# A nanobody against an ArsR family regulator

The surface this nanobody covers is made of helices, a short loop and neighboring strands, where acidic side chains mix with polar and hydrophobic ones. It belongs to an ArsR family transcriptional regulator from Enterobacterales. Nothing here is measured in a lab: both the structures and the effect of each swap are computed predictions.

Target sequence: MIDDILTQDQCLVIVRSLNDYHGELNESVFQDCLEAYGHKVSRACVRVLLAWLAKQDLLRLDTLPGGYLVAHLCGSGQEVAEGRATVLGVKKPRRR

Starting nanobody: QVQLVESGGGLVQAEGSLRLSCLVSGDLFSYSLTGWYRQAPGKQREFVARILWRDKINYADSVRGRFTISKDNSKKTLYLQMGSLQPEDTAVYYCRLAGSGEYWGQGTQVTVSS

This is the structural model for those sequences.
Amino acid sequence: MIDDILTQDQCLVIVRSLNDYHGELNESVFQDCLEAYGHKVSRACVRVLLAWLAKQDLLRLDTLPGGYLVAHLCGSGQEVAEGRATVLGVKKPRRR
Amino acid sequence: QVQLVESGGGLVQAEGSLRLSCLVSGDLFSYSLTGWYRQAPGKQREFVARILWRDKINYADSVRGRFTISKDNSKKTLYLQMGSLQPEDTAVYYCRLAGSGEYWGQGTQVTVSS
Repeated sequence: MIDDILTQDQCLVIVRSLNDYHGELNESVFQDCLEAYGHKVSRACVRVLLAWLAKQDLLRLDTLPGGYLVAHLCGSGQEVAEGRATVLGVKKPRRR
Repeated sequence: QVQLVESGGGLVQAEGSLRLSCLVSGDLFSYSLTGWYRQAPGKQREFVARILWRDKINYADSVRGRFTISKDNSKKTLYLQMGSLQPEDTAVYYCRLAGSGEYWGQGTQVTVSS
């Protein structure tokens, strides 16, 4: 249920951040990126968002030794990050 | 392997200034989140400042206006200019490099006397 504009913006921040870091980021960096854009969320919240984005095929998740997540951007996720595609539940980038 | 080496810590009087440096070995410096954290005795490590992609900079409220983070990609060095230092800034300061992996330095002690 991603009809909340705040949560949709958080998903956009995650996908854009992943694109900015060449398509591969560990879960702690997403929390940092979200904080930098004004979203104070728990690590558990970050994991929920990542799982949902993975179900949308925008990214893929791997679990590393120690149990923490690493995300890998999919081609569809790159298109969303760059504004060439839309997915229901992810905020559209602002046109400029 | 990636190694981070902090330097520039020391003893300084209140209202003084220090500049911390973090030299990063390896090729990940330009493509990673970089930042400074600190840990005071008996407390958990806390965020101080970070530089994200596209040069977006973020400060903890307690240091905003007094500390300035910067980096020099050609020297693979992260800096923290600390001004208007107060005793509560006393801590071990750590640099962090994060991307797909996570790397921390050994820490440098900053002690602010009144």

Residues are numbered sequentially along each chain, not by an antibody scheme. Each mutant is made from, and compared with, the working design, meaning the best one so far.

## Around the target's Asp20 and Glu24

Gly99 in the nanobody's CDR3 hydrogen-bonds through its backbone to the target's Asn26, so what does G99K do? The mutant ranks better and becomes the working design. Lysine keeps those bonds, lies against the target's Tyr21, hydrogen-bonds to the backbone of Tyr21 and Glu24, and forms a salt bridge with Glu24. Elsewhere, the binder's Ser100 gains a backbone bond to Asn26, while its Tyr31 eases away from the target's His22. The gain may come from filling empty space with a side chain that fits, and need not depend on charge.

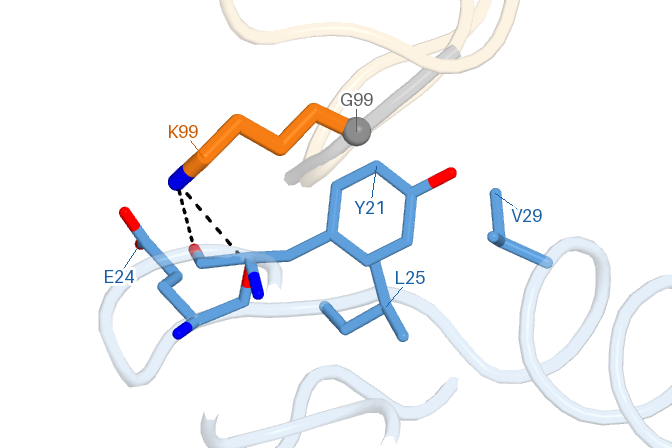
G99K, with the old residue in gray, the new one in orange and the target's Tyr21, Glu24, Leu25 and Val29 in blue. Dashes in these pictures mark polar contacts in a single prediction; the text counts only contacts that most of the models share.

How does R54Y fare, given that the binder's Arg54 in CDR2 forms a salt bridge with the target's Asp20? The ranking is about the same, and arginine stays. Tyrosine rests against Asp20 without the charge pairing, and the binder's Tyr31 regains its contact with His22. This salt bridge appears to be replaceable.

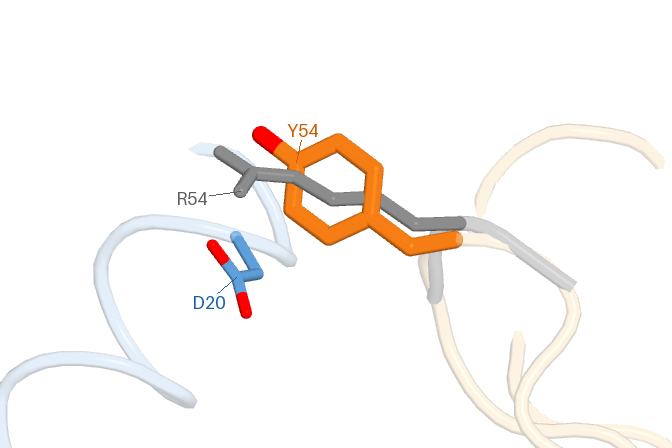
R54Y beside the target's Asp20.

## The polar patch and the acidic helix

The binder's Glu102 in CDR3 hydrogen-bonds to the target's Asn26, Ser28 and Tyr68. What follows from E102M? The swap is strongly disfavored by the calculation and is dropped. The mutant cannot be placed reliably on the target, so its contacts are unknown. Methionine is similar in length but lacks the carboxylate, which suggests that this polar patch needs a good hydrogen-bond acceptor.

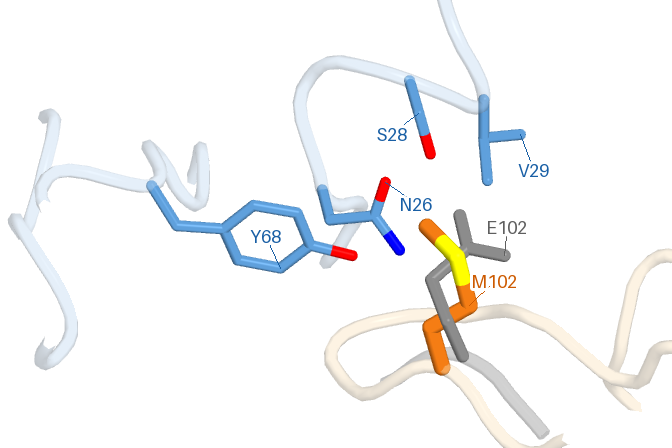
E102M with the target's Asn26, Ser28, Val29 and Tyr68.

What about E102D, which offers the same target residues a carboxylate on a shorter side chain? This mutant is predicted to bind more weakly, so glutamate stays. Aspartate still bonds to Ser28 and Tyr68 but loses Asn26. Reach therefore seems to matter as well as charge.

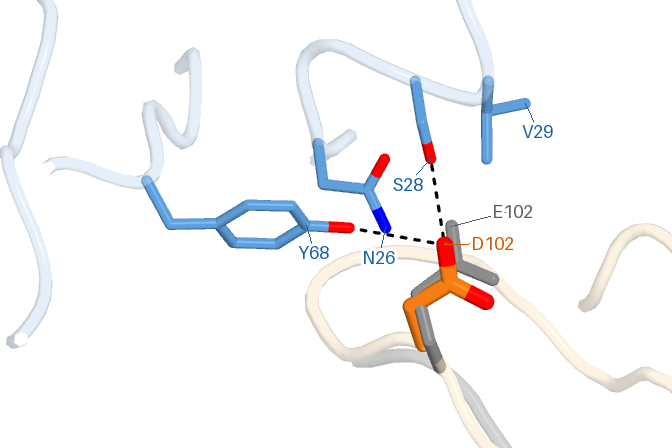
E102D among the target's Asn26, Ser28, Val29 and Tyr68.

The binder's Arg50 in CDR2 lies against the target's Asp32 and forms salt bridges with both Asp32 and Glu35. What is the effect of R50N? It is computed to be unfavorable and is not kept. Asparagine only grazes Asp32, and the salt bridges disappear. A short, neutral side chain probably cannot satisfy this acidic face of the helix.

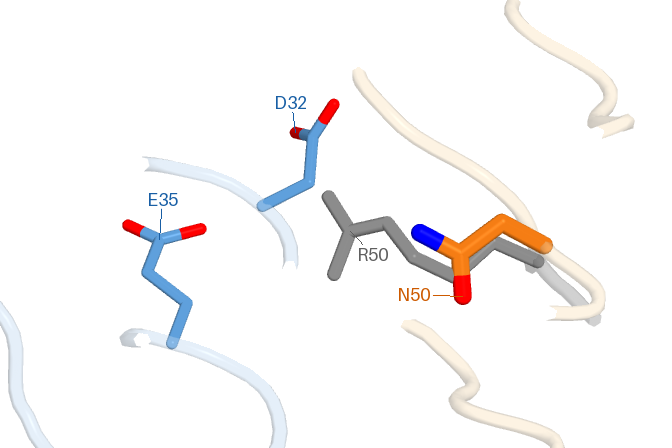
R50N opposite the target's Asp32 and Glu35.

## CDR1 and CDR2 along the helices

In the working design, Tyr31 of CDR1 only brushes the target's Tyr21 and His22. How does Y31I compare? The swap is favored by the calculation and joins the working design. Isoleucine touches the same residues just as lightly, so the contacts do not explain the gain.

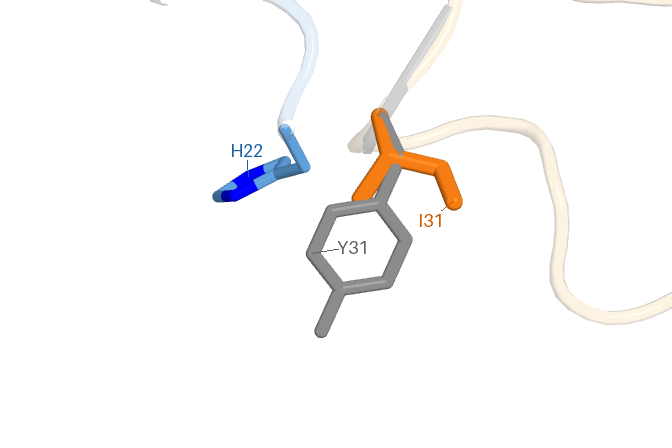
Y31I near the target's His22.

The binder's Trp53 in CDR2 covers the target's Asp20, Tyr21 and His22, hydrogen-bonding to the Asp20 backbone and, through its own backbone, to Tyr21. What happens with W53A? The mutant is predicted to bind more tightly, and alanine is carried forward. It keeps contact with Asp20 and Tyr21 and the backbone bond to Tyr21, but gives up His22 and the bond to Asp20. Lost contacts do not explain a gain, though the large ring may have crowded this spot.

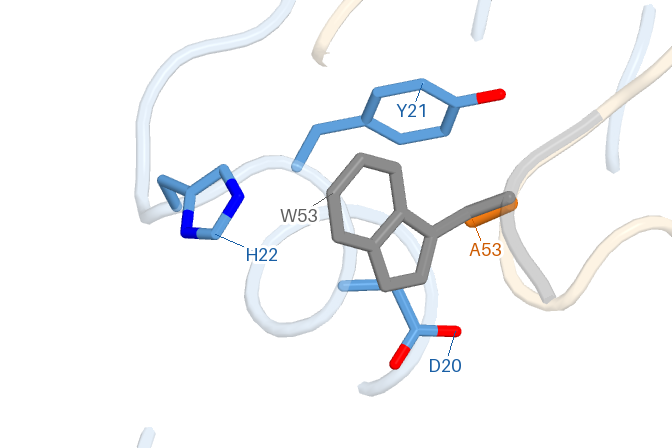
W53A with the target's Asp20, Tyr21 and His22.

What does N58D do, where the binder's Asn58 in CDR2 rests on the target's Ala36? The calculation shows little preference, and asparagine remains. Aspartate makes the same contact, probably because its nearly identical shape matters more here than its charge.

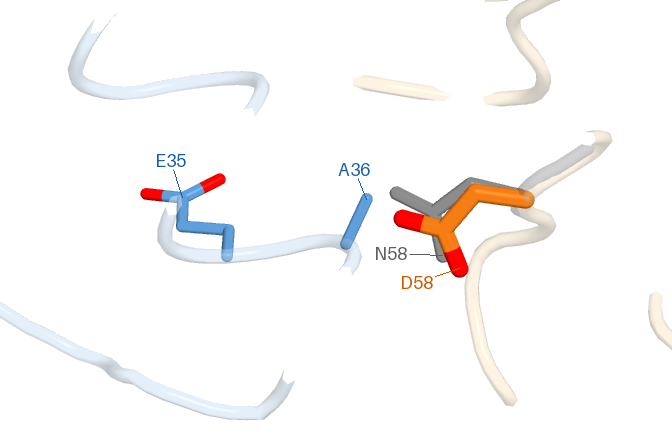
N58D near the target's Glu35 and Ala36.

## CDR3 along the target's strand

In the current working design, the binder's Glu102 hydrogen-bonds to the target's Asn26. How does E102Y fare? It ranks far worse and is discarded. Tyrosine bonds to the target's Ser28 instead. The binder's Arg96 loses its own bond to Ser28, and Lys99 loses both its Tyr21 contact and its Glu24 salt bridge, so the ring seems to unsettle the wider loop. Every replacement tried here points to a need for glutamate's combination of length and carboxylate.

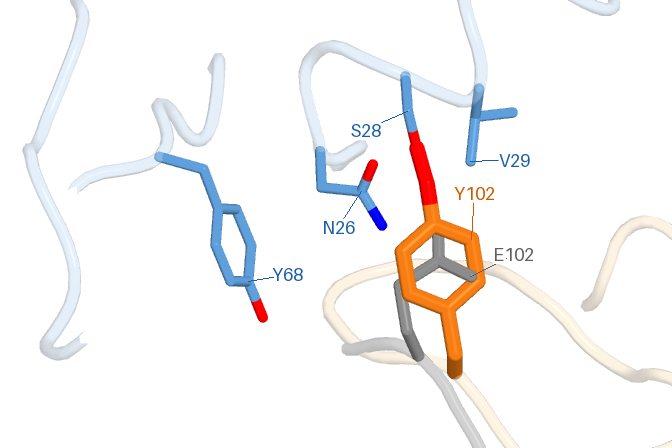
E102Y with the target's Asn26, Ser28, Val29 and Tyr68.

The binder's Ser100 sits against the target's Glu24 and bonds to Asn26 through its backbone. What does removing its hydroxyl with S100A do? Predicted binding is about the same, and serine stays. Alanine preserves both interactions, so the hydroxyl appears to add little.

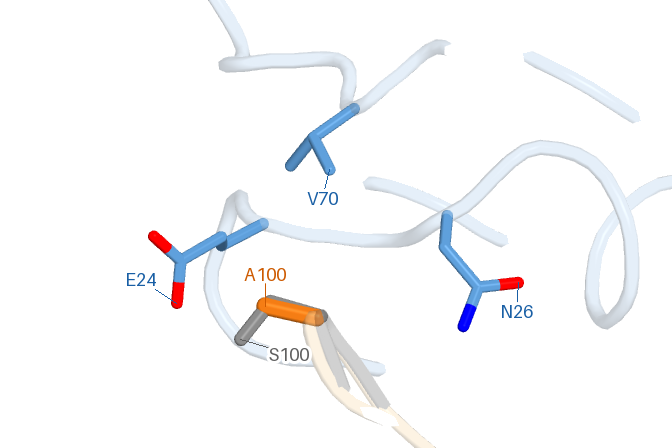
S100A beside the target's Glu24, Asn26 and Val70.

The binder's Lys99 engages the target's Tyr21 and Glu24 while its backbone holds Asn26. What comes of K99Y? The swap is expected to reduce affinity sharply and is rejected. Tyrosine keeps the interactions with Tyr21 and Asn26 but loses those with Glu24, and the binder's Glu102 lets go of Asn26. The broad, rigid ring may fit poorly enough to shift the rest of CDR3.

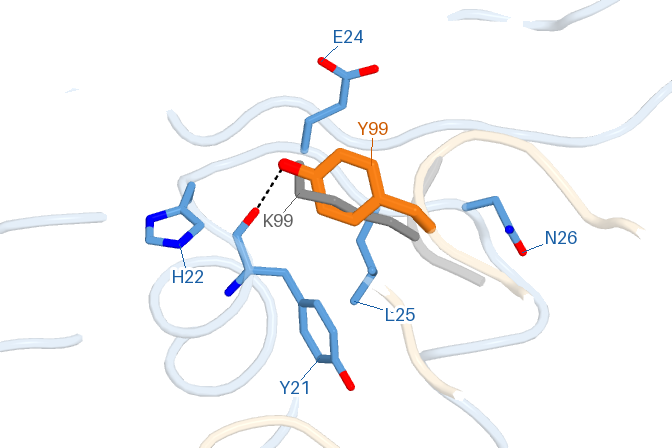
K99Y with the target's Tyr21, His22, Glu24, Leu25 and Asn26.

What is the effect of R96T, when the binder's Arg96 hydrogen-bonds to the target's Ser28 and forms a salt bridge with Asp32? The mutant ranks worse, so arginine is retained. Threonine makes no lasting contact with the target, and the binder also loses the Lys99 contact with Tyr21 and the Glu102 bond to Asn26. The long, positive side chain probably anchors the loop to the helix.

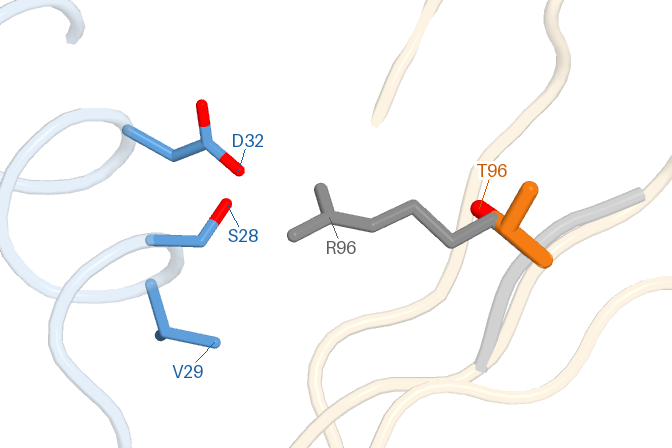
R96T facing the target's Ser28, Val29 and Asp32.

How does S100R compare, putting a positive charge where serine touches the target's Glu24? It ranks about level with the working design and is not adopted. Arginine keeps the backbone bond to Asn26, forms a salt bridge with Glu24 and reaches the target's Leu64 and Val70. These additions may be offset by the cost of immobilizing a flexible side chain and stripping away its water.

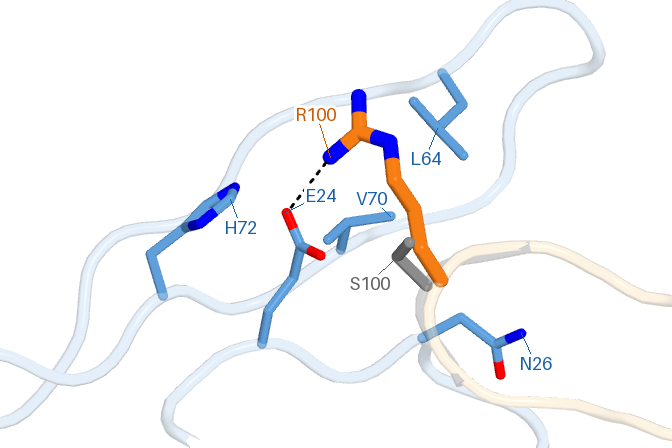
S100R with the target's Glu24, Asn26, Leu64, Val70 and His72.

What happens with K99I, a branched hydrophobic residue in place of the lysine that meets the target's Tyr21, Glu24 and Asn26? The swap is computed to be roughly neutral, and lysine stays. Isoleucine retains the Tyr21 contact and the backbone bonds to Asn26, without the salt bridge or side-chain hydrogen bonds. The charge thus looks dispensable, and tyrosine's trouble was more likely its shape.

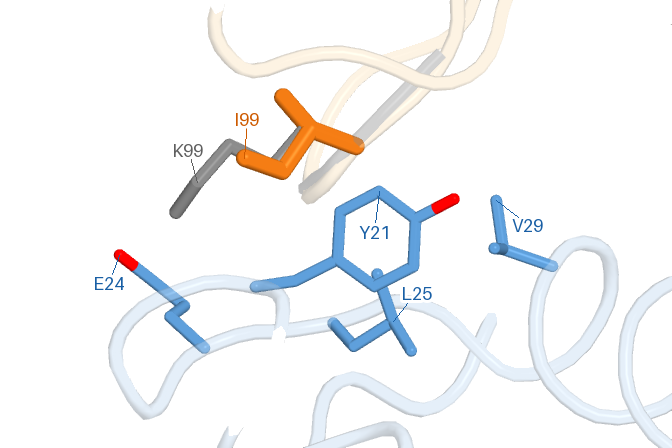
K99I among the target's Tyr21, Glu24, Leu25 and Val29.

What does S100G do, removing the side chain that lies against the target's Glu24? The ranking hardly moves, and the working design is unchanged. Glycine loses that contact but keeps the backbone bond to Asn26, which is probably this position's main contribution.

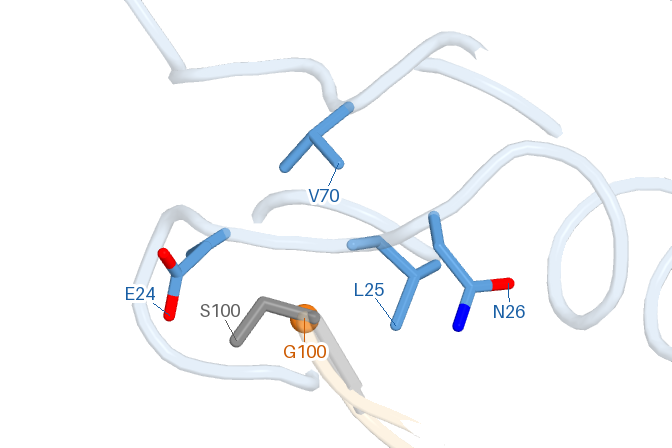
S100G near the target's Glu24, Leu25, Asn26 and Val70.

How does S100D fare, with aspartate taking serine's place against the target's Glu24? It is disfavored by the calculation and is set aside. The Glu24 contact and the backbone bond to Asn26 persist, but negative charges now sit close together. Their repulsion may nudge the loop, since the binder's Lys99 leaves Tyr21 and its Glu102 loses Asn26.

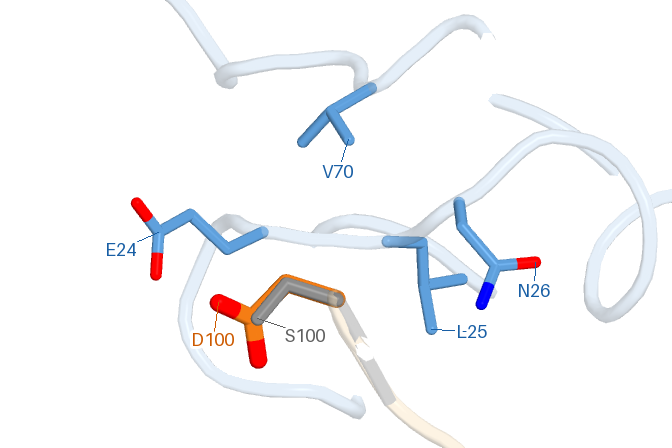
S100D beside the target's Glu24, Leu25, Asn26 and Val70.

## What this target wants from a binder

The best design carries G99K, Y31I and W53A. It ranks far better than the start, and its interface is predicted with confidence.

Final nanobody: QVQLVESGGGLVQAEGSLRLSCLVSGDLFSISLTGWYRQAPGKQREFVARILARDKINYADSVRGRFTISKDNSKKTLYLQMGSLQPEDTAVYYCRLAKSGEYWGQGTQVTVSS

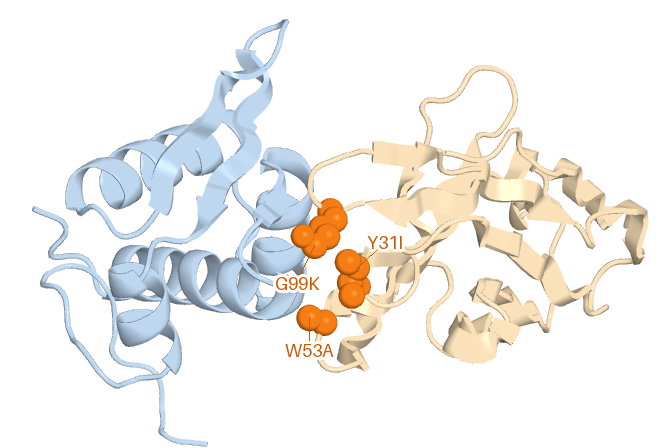
The final complex, with the target in pale blue, the binder in pale orange and the side chains that differ from the start as orange spheres.

The predictions favor a CDR3 fastened to the target's Asn26 by the backbone of binder positions 99 to 101 and by the side chain of Glu102. They also favor long, positive side chains facing the acidic helix, with the binder's Arg50 reaching Asp32 and Glu35, and its Arg96 reaching Ser28 and Asp32. Binder position 99 does best with lysine or isoleucine against the target's Tyr21. Near Tyr21 and His22, isoleucine at binder position 31 and alanine at 53 are preferred to the original aromatic rings.

The binder's Leu33, Leu52 and Lys56 cover the target's Tyr21, Val29, Asp32, Cys33, Ala36 and Tyr37 between them, but their importance is untested. Binder positions 54 and 58 tolerate the swaps tried, and position 100 accepts small or positive residues.

The calculations argue against short, neutral residues at binder positions 50 and 96, replacing Glu102, tyrosine at 99, and a negative charge at 100 beside the target's Glu24.